The starting design is a nanobody against molybdenum cofactor biosynthesis protein MoaE from Enterococcus, and all three of its CDR loops rest on a largely helical face of the target.

Target sequence: MANIRLQKEPIDIATESDRLRSPFVGGIVTFSGTVREWTGDQQTAAIDYTAYEGMAQKEMQRLVEEIQTKQLSITLIHRIGRLQPMETAVFIGVAAPHRQAAFVACEYIIDRLKERVPIWKKEIAPNLAQEDI

Starting nanobody: QVQLQESGGGLVQAGGSLRLSCAASGSLGFILREGWYRQAPGKQRELVAAILLRVLTEYANSVKGRFTISRDNAANTVYLQMNSLKPEDTAVYYCNVKVSYRPTPAQDYWGQGTQVTVSS

This is the structural model for those sequences.
């Protein structure tokens, strides 16, 4: 079963992780993509995530469907809107009978998500954030 | 792109065994699923057995306990060991791989098919 959405609200990671548990699951792998404040000397005050939401939803679903089977439970949530440092922008959870499939699926999803799904980010510098209209 | 070479089909008596092979060559990409489908006259093509994400196996209910799918990583070859064959197993068997070549979505690639005929 797959749970795939775009979301403006912060992601409740604890709840989403608990929903992946089942009597048939022996491994859960999760990935959280978070906003970094510092990249070397470069400071990021915020990140604006925008999407062509209808197409982004469809492409996220298509991506998960490439690997979905009765033996996997998959959650894929990407945030849209303005995020502050340390917030989670994307959450992926894969529950599988054994850990190997969960790791492989989780990595596949995040790698392809960044390549195929029309979600854009704009990094906001500290001065730009102060002048934000 | 991936290229598939099938072998091992033929005529066999009921109760007998056959082993199908599917060798993959060319540009392999990221293989998501590999396995075997079959199509009998007048029926739709159906899954027989597959390996997903290199570790998860699936079997059609009608072949469980009789057929075994396996993989030789060094040879890039997938096998279908078919035991206790029944006339109902008569079909064209197709090798299938589902492969992602970045940045495109994963696509299915098919072999030409090999006939398996089980006589009573």
């Amino acid at each position: 079963m797959a749970n795939i959405r775009l979301q403006k609200e912060p992601i409740d990671i604890a709840t989403e992780s608990d929903r992946l548990r089942s009597p048939f699951v022996g491994g859960i792998v999760t990935f959280s993509g978070t906003v970094r404040e510092w990249t070397g000397d470069q400071q990021t005050a915020a990140i604006d995530y925008t999407a062509y939401e209808g197409m982004a939803q469809k492409e996220m679903q298509r991506l998960v469907e490439e690997i979905q089977t009765k033996q996997l439970s998959i959650t894929l949530i990407h945030r849209i809107g303005r995020l502050q440092p340390m917030e989670t922008a994307v959450f992926i959870g894969v529950a599988a009978p054994h850990r190997q499939a969960a790791f492989v699926a989780c990595e596949y999803i995040i790698d392809r998500l960044k390549e195929r799904v029309p979600i854009w980010k704009k990094e906001i510098a500290p001065n730009l954030a102060q002048e934000d209209i | 792109q991936v290229q598939l070479q099938e072998s091992g089909g033929g005529l066999v008596q009921a109760g007998g065994s056959l082993r199908l092979s599917c060798a993959a060559s060319g540009s392999l990409g990221f293989i998501l699923r590999e396995g075997w489908y079959r199509q009998a006259p007048g029926k739709q093509r159906e899954l027989v057995a597959a390996i997903l994400l290199r570790v998860l196996t699936e079997y059609a209910n009608s072949v469980k306990g009789r057929f075994t799918i396996s993989r030789d990583n060094a040879a890039n070859t997938v096998y279908l060991q078919m035991n206790s064959l029944k006339p109902e197993d008569t079909a064209v068997y197709y090798c299938n791989v589902k492969v992602s070549y970045r940045p495109t979505p994963a696509q299915d690639y098919w072999g030409q098919g090999t006939q398996v005929t089980v006589s009573s």

Residues are numbered sequentially along each chain. In CDR1, F30 and L32 lie against target Y108. CDR2 covers a hydrophobic patch around target A101 and V104 and the loop bearing T69 and Q71. CDR3 meets target E66, Y108, R112, E115 and R116. Every structure and binding outcome here comes from computation rather than experiment.

Swaps are always in the nanobody, and each variant is compared with the working design, the best so far.

## Position 105

What does P105V do in CDR3?

Computed binding holds steady. Valine rests against target R116 as proline did, suggesting that either small nonpolar side chain serves. The starting sequence remains the working design.

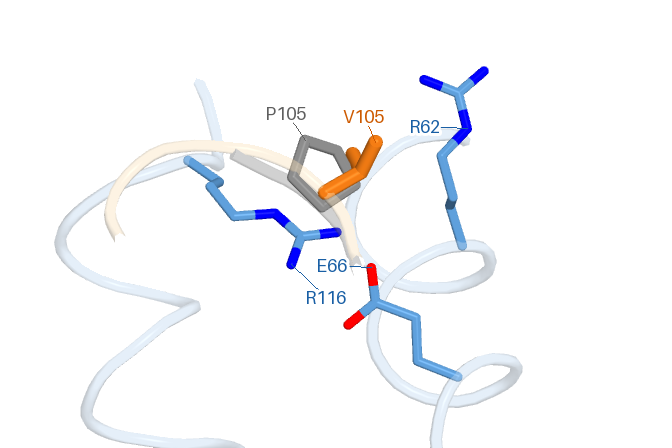
P105V beside target R62, E66 and R116, with the old side chain gray, the new one orange and target residues blue. Each close-up shows one of several predicted models, with close polar atoms joined by dashes; the text follows the consensus of the predictions, so the two can differ.

## Positions 53, 98 and 103

How do L53I in CDR2 and K98R and P103G in CDR3 fare together?

The predicted effect is positive, and all three join the working design. I53 reaches target I67 and A101 as well as V104. G103 gains a backbone hydrogen bond to target E115, while R98 loses lysine's bond to the target E66 backbone. Fuller hydrophobic packing and a freer loop may outweigh that loss, though no swap can be credited alone.

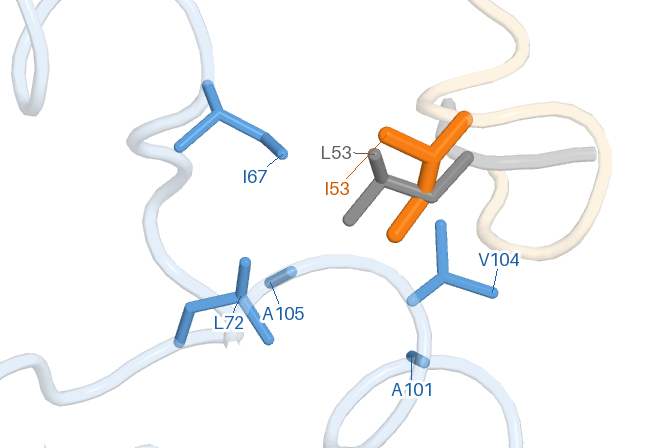
L53I among target I67, A101 and V104.

## Positions 58 and 100

What follows from E58L in CDR2 with S100Y in CDR3?

Computed binding goes down sharply, and no reliable binding arrangement emerges. E58 had hydrogen-bonded to the target K70 backbone, and S100 to target Y108 and R112. Leucine's side chain cannot hydrogen-bond, and tyrosine may be too large for serine's space.

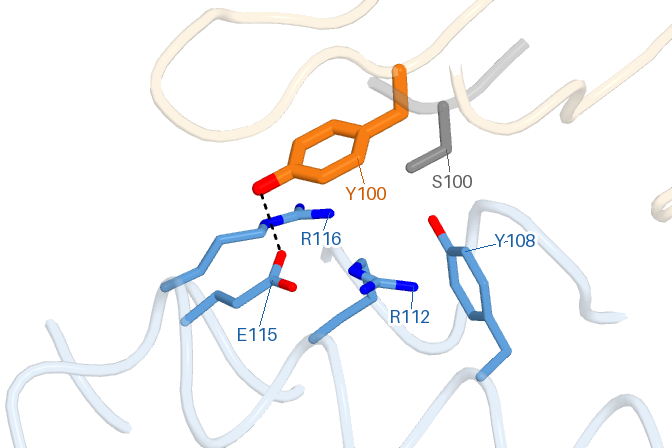
S100Y near target Y108 and R112.

## Positions 101 and 104

Do Y101H and T104V in CDR3 make a difference?

The predicted effect is neutral, so neither is kept. Old and new side chains alike only graze the target, 101 at R112 and 104 at R116.

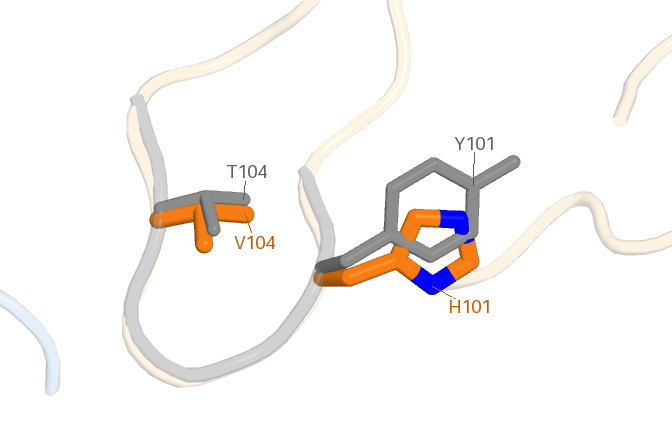
Y101H and T104V, with no target residue close enough to draw.

## Positions 30, 32 and 58

What happens with F30L and L32Y in CDR1, plus E58A?

The predicted effect is strongly negative, and the nanobody cannot be placed with confidence. F30 and L32 had both pressed against target Y108, with L32 also touching E66 and I67. Reshaping this cluster or removing E58's hydrogen bond could be responsible.

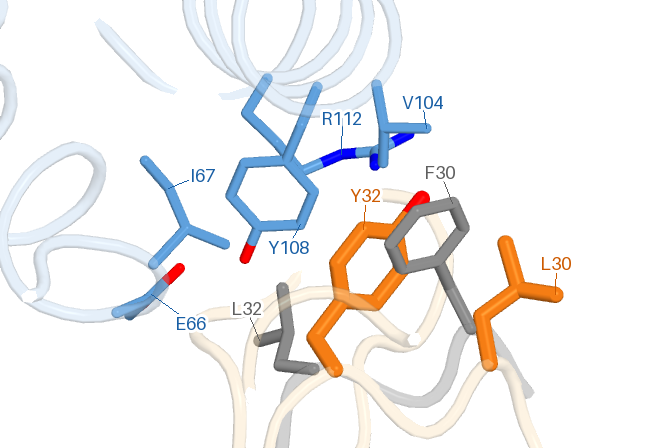
F30L and L32Y around target I67 and Y108.

## Positions 32, 56 and 101

How does the design respond to L32F, L56I and Y101H?

Computed binding goes down steeply. F32 keeps leucine's partners, but I56 loses target L72, and hydrogen bonds from T57 to target Q71 and from S100 to target Y108 disappear. H101 stays peripheral and was tolerated earlier, so altered shape at 32 or 56 is the likelier cause.

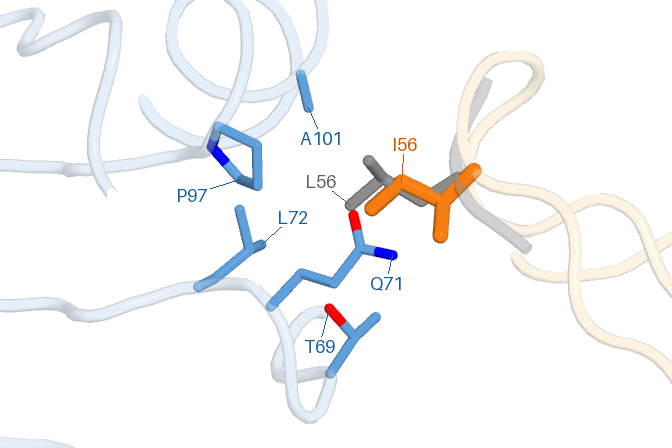
L56I near target Q71, L72 and A101.

## Positions 32, 53 and 57

What if L32F comes with I53V and T57I?

The predicted effect is negative and large. F32 and V53 retain the same target partners, while I57 loses the backbone hydrogen bond to target Q71. Those contacts explain little of so big a drop, although a ring at 32 may fit poorly.

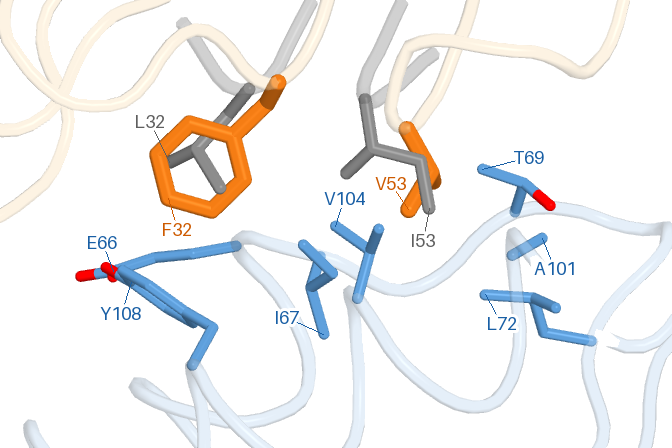
I53V and L32F near target I67, V104 and Y108.

## Position 57

What does T57H do in CDR2?

Computed binding is essentially unchanged, and T57 stays. The hydrogen bond to target Q71 survives, presumably because it uses the nanobody's backbone, which histidine supplies equally well.

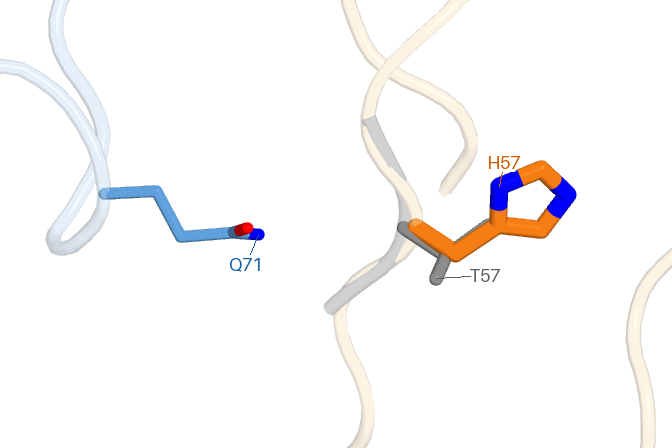
T57H beside target Q71.

## Positions 30 and 103

How do F30Y and G103A fare?

Together, their predicted effect is negligible, and neither is adopted. Y30 keeps an aromatic ring against target Y108. A103 loses the bond to target E115, while R98 gains one to the target E66 backbone, perhaps compensating.

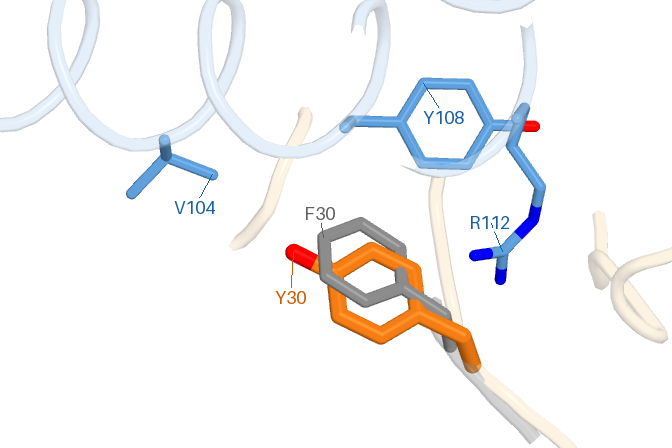
F30Y near target V104, Y108 and R112.

## Positions 32, 100 and 103

What comes of L32I, S100T and G103L?

Computed binding goes down by a wide margin. I32 keeps the same partners, but T100 loses both of serine's hydrogen bonds, to target Y108 and R112. L103 touches target E115 without glycine's bond. Threonine's extra methyl may misalign its hydroxyl, though the three effects cannot be separated.

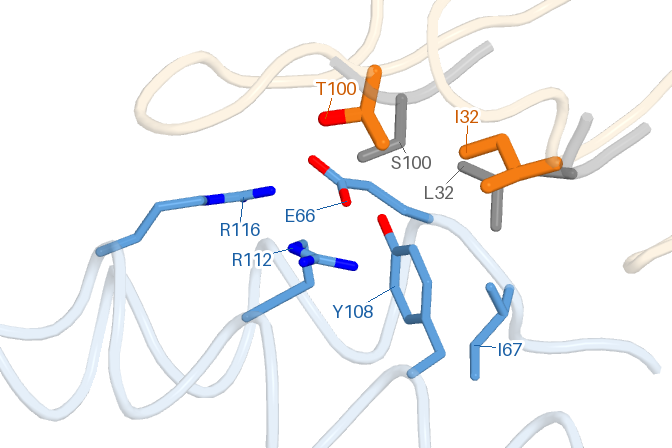
L32I and S100T around target I67, Y108 and R112.

## Position 104

What does T104W do in CDR3?

Computed binding stays level, so T104 remains. Even tryptophan only brushes target R116, suggesting that this position offers little to pack against.

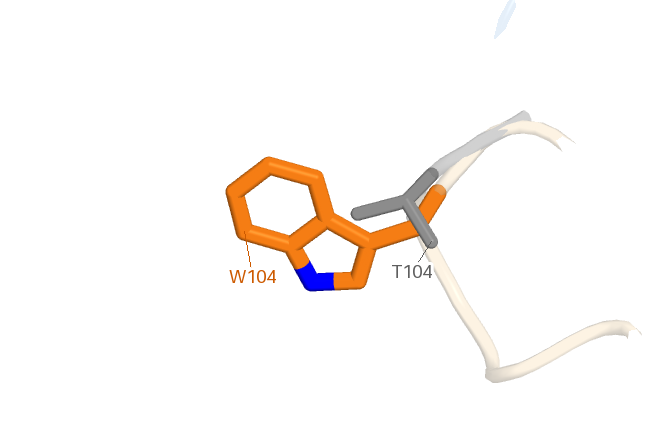
T104W, with no target residue close enough to draw.

## Position 57 again

What does T57I do by itself?

The predicted effect is neutral, and the swap is set aside. This time the backbone bond to target Q71 holds. The earlier drop with this swap therefore probably involved L32F or I53V.

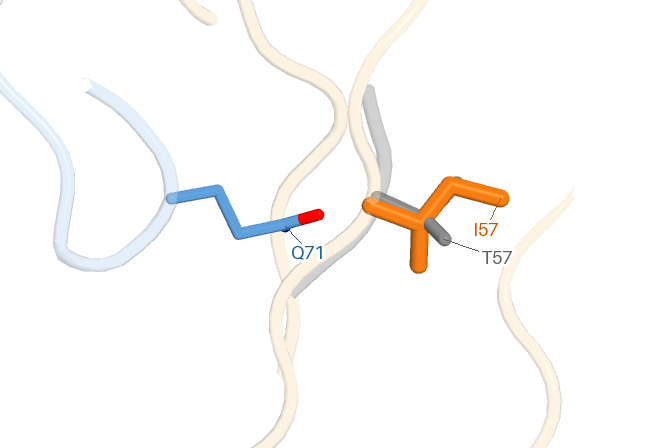
T57I beside target Q71.

## Positions 103 and 106

How do G103T and A106K in CDR3 fare?

Computed binding goes down. T103 loses steady contact with the target, and K106 gives up alanine's packing and backbone bond to target E66, despite bringing an opposite charge. New bonds from S100 and Y101 to target R116 suggest that the loop shifts, without making up the loss.

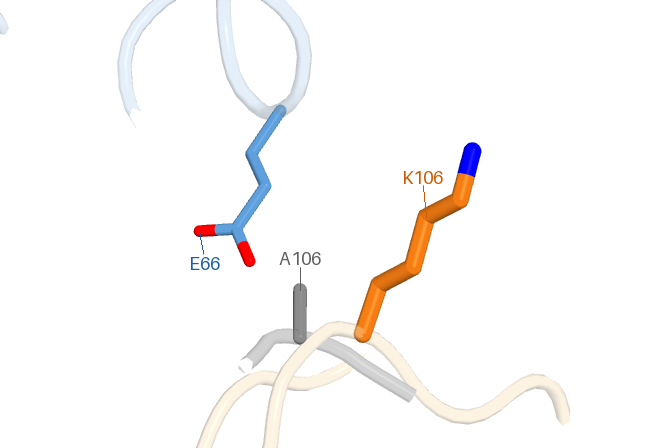
A106K beside target E66.

## Position 52

What does L52W do in CDR2?

The predicted effect is positive, and W52 enters the working design. Leucine touched only target T69, whereas tryptophan spans I67, Q68 and T69. Its broad ring probably covers surface that leucine left open. R98 also bonds to the target E66 backbone, and L56 regains target P97.

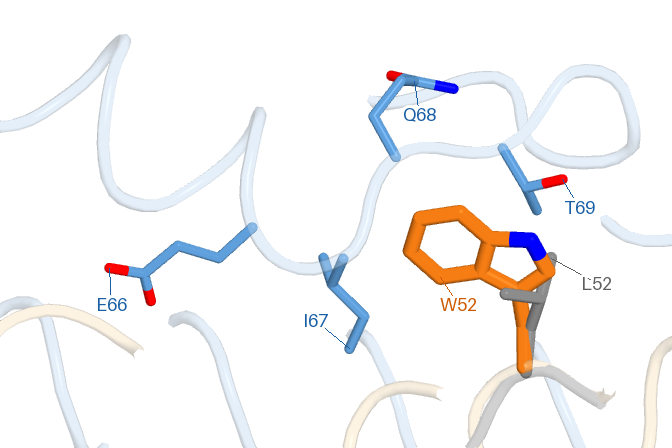
L52W against target I67, Q68 and T69.

## Positions 30 and 100

What results from F30M with S100R?

Computed binding goes down heavily, leaving no dependable model of the complex. Both original residues lay against target Y108. Arginine at 100 would put bulk and positive charge where serine bonded to target R112, a plausible problem, although F30M may contribute.

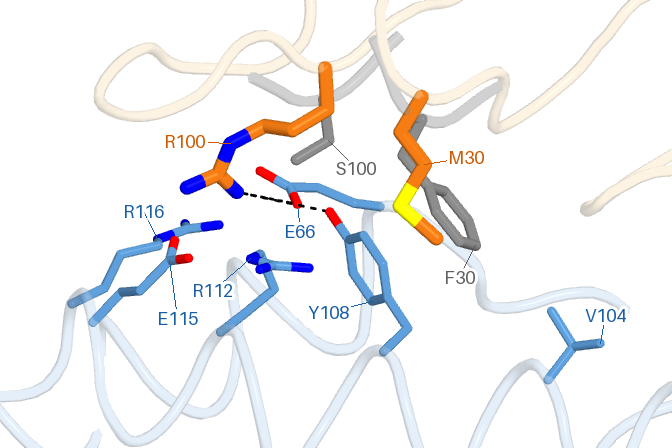
S100R and F30M near target Y108, R112 and R116.

## Positions 30 and 54

How do F30R in CDR1 and R54G in CDR2 fare?

Computed binding goes up, and both are kept. R30 still lies against target Y108 and adds a salt bridge to E107, despite the like charge of nearby R112. R102 gains a salt bridge to target D111. Position 54 has no steady contact before or after. The new charge pairs probably help, but glycine's share is unknown.

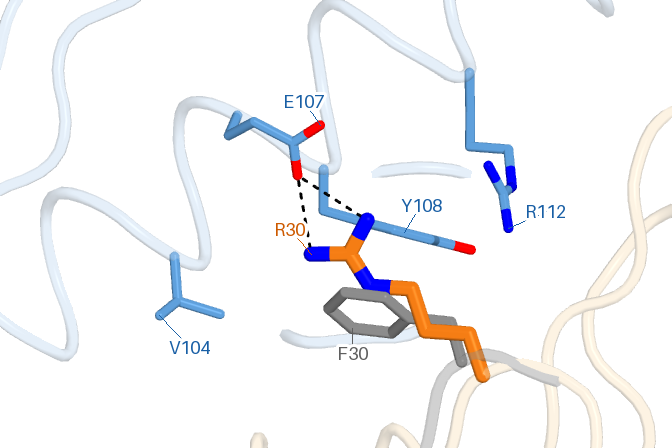
F30R near target E107, Y108 and R112.

## What MoaE wants from a binder

The best design carries F30R, L52W, L53I, R54G, K98R and P103G. Its modelled interface is confident, and its computed binding is far above the start.

Final nanobody: QVQLQESGGGLVQAGGSLRLSCAASGSLGRILREGWYRQAPGKQRELVAAIWIGVLTEYANSVKGRFTISRDNAANTVYLQMNSLKPEDTAVYYCNVRVSYRGTPAQDYWGQGTQVTVSS

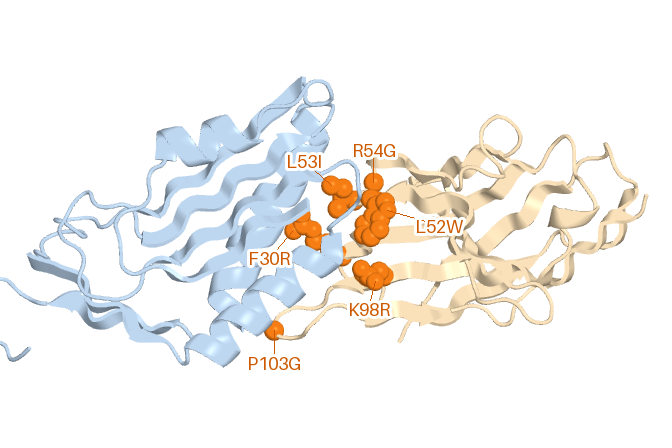
The final complex, with the target pale blue, the nanobody pale orange and side chains that differ from the start as orange spheres.

The predictions favor hydrophobic coverage from CDR2: a broad ring at 52 over target I67 to T69, with I53, V55 and L56 around target A101. They also favor arginines at 30 and 102, paired with target E107, D111 and E115.

Beside target Y108, they favor leucine at 32 and small, hydrogen-bonding serine at 100. Every variant changing either, or E58, loses much computed binding, though always with other swaps present. Small residues at 103 and 106 appear to suit the backbone bonds to target E115 and E66, so bulk there is best avoided. Positions 57, 101, 104 and 105 tolerate the alternatives tried, with no predicted gain.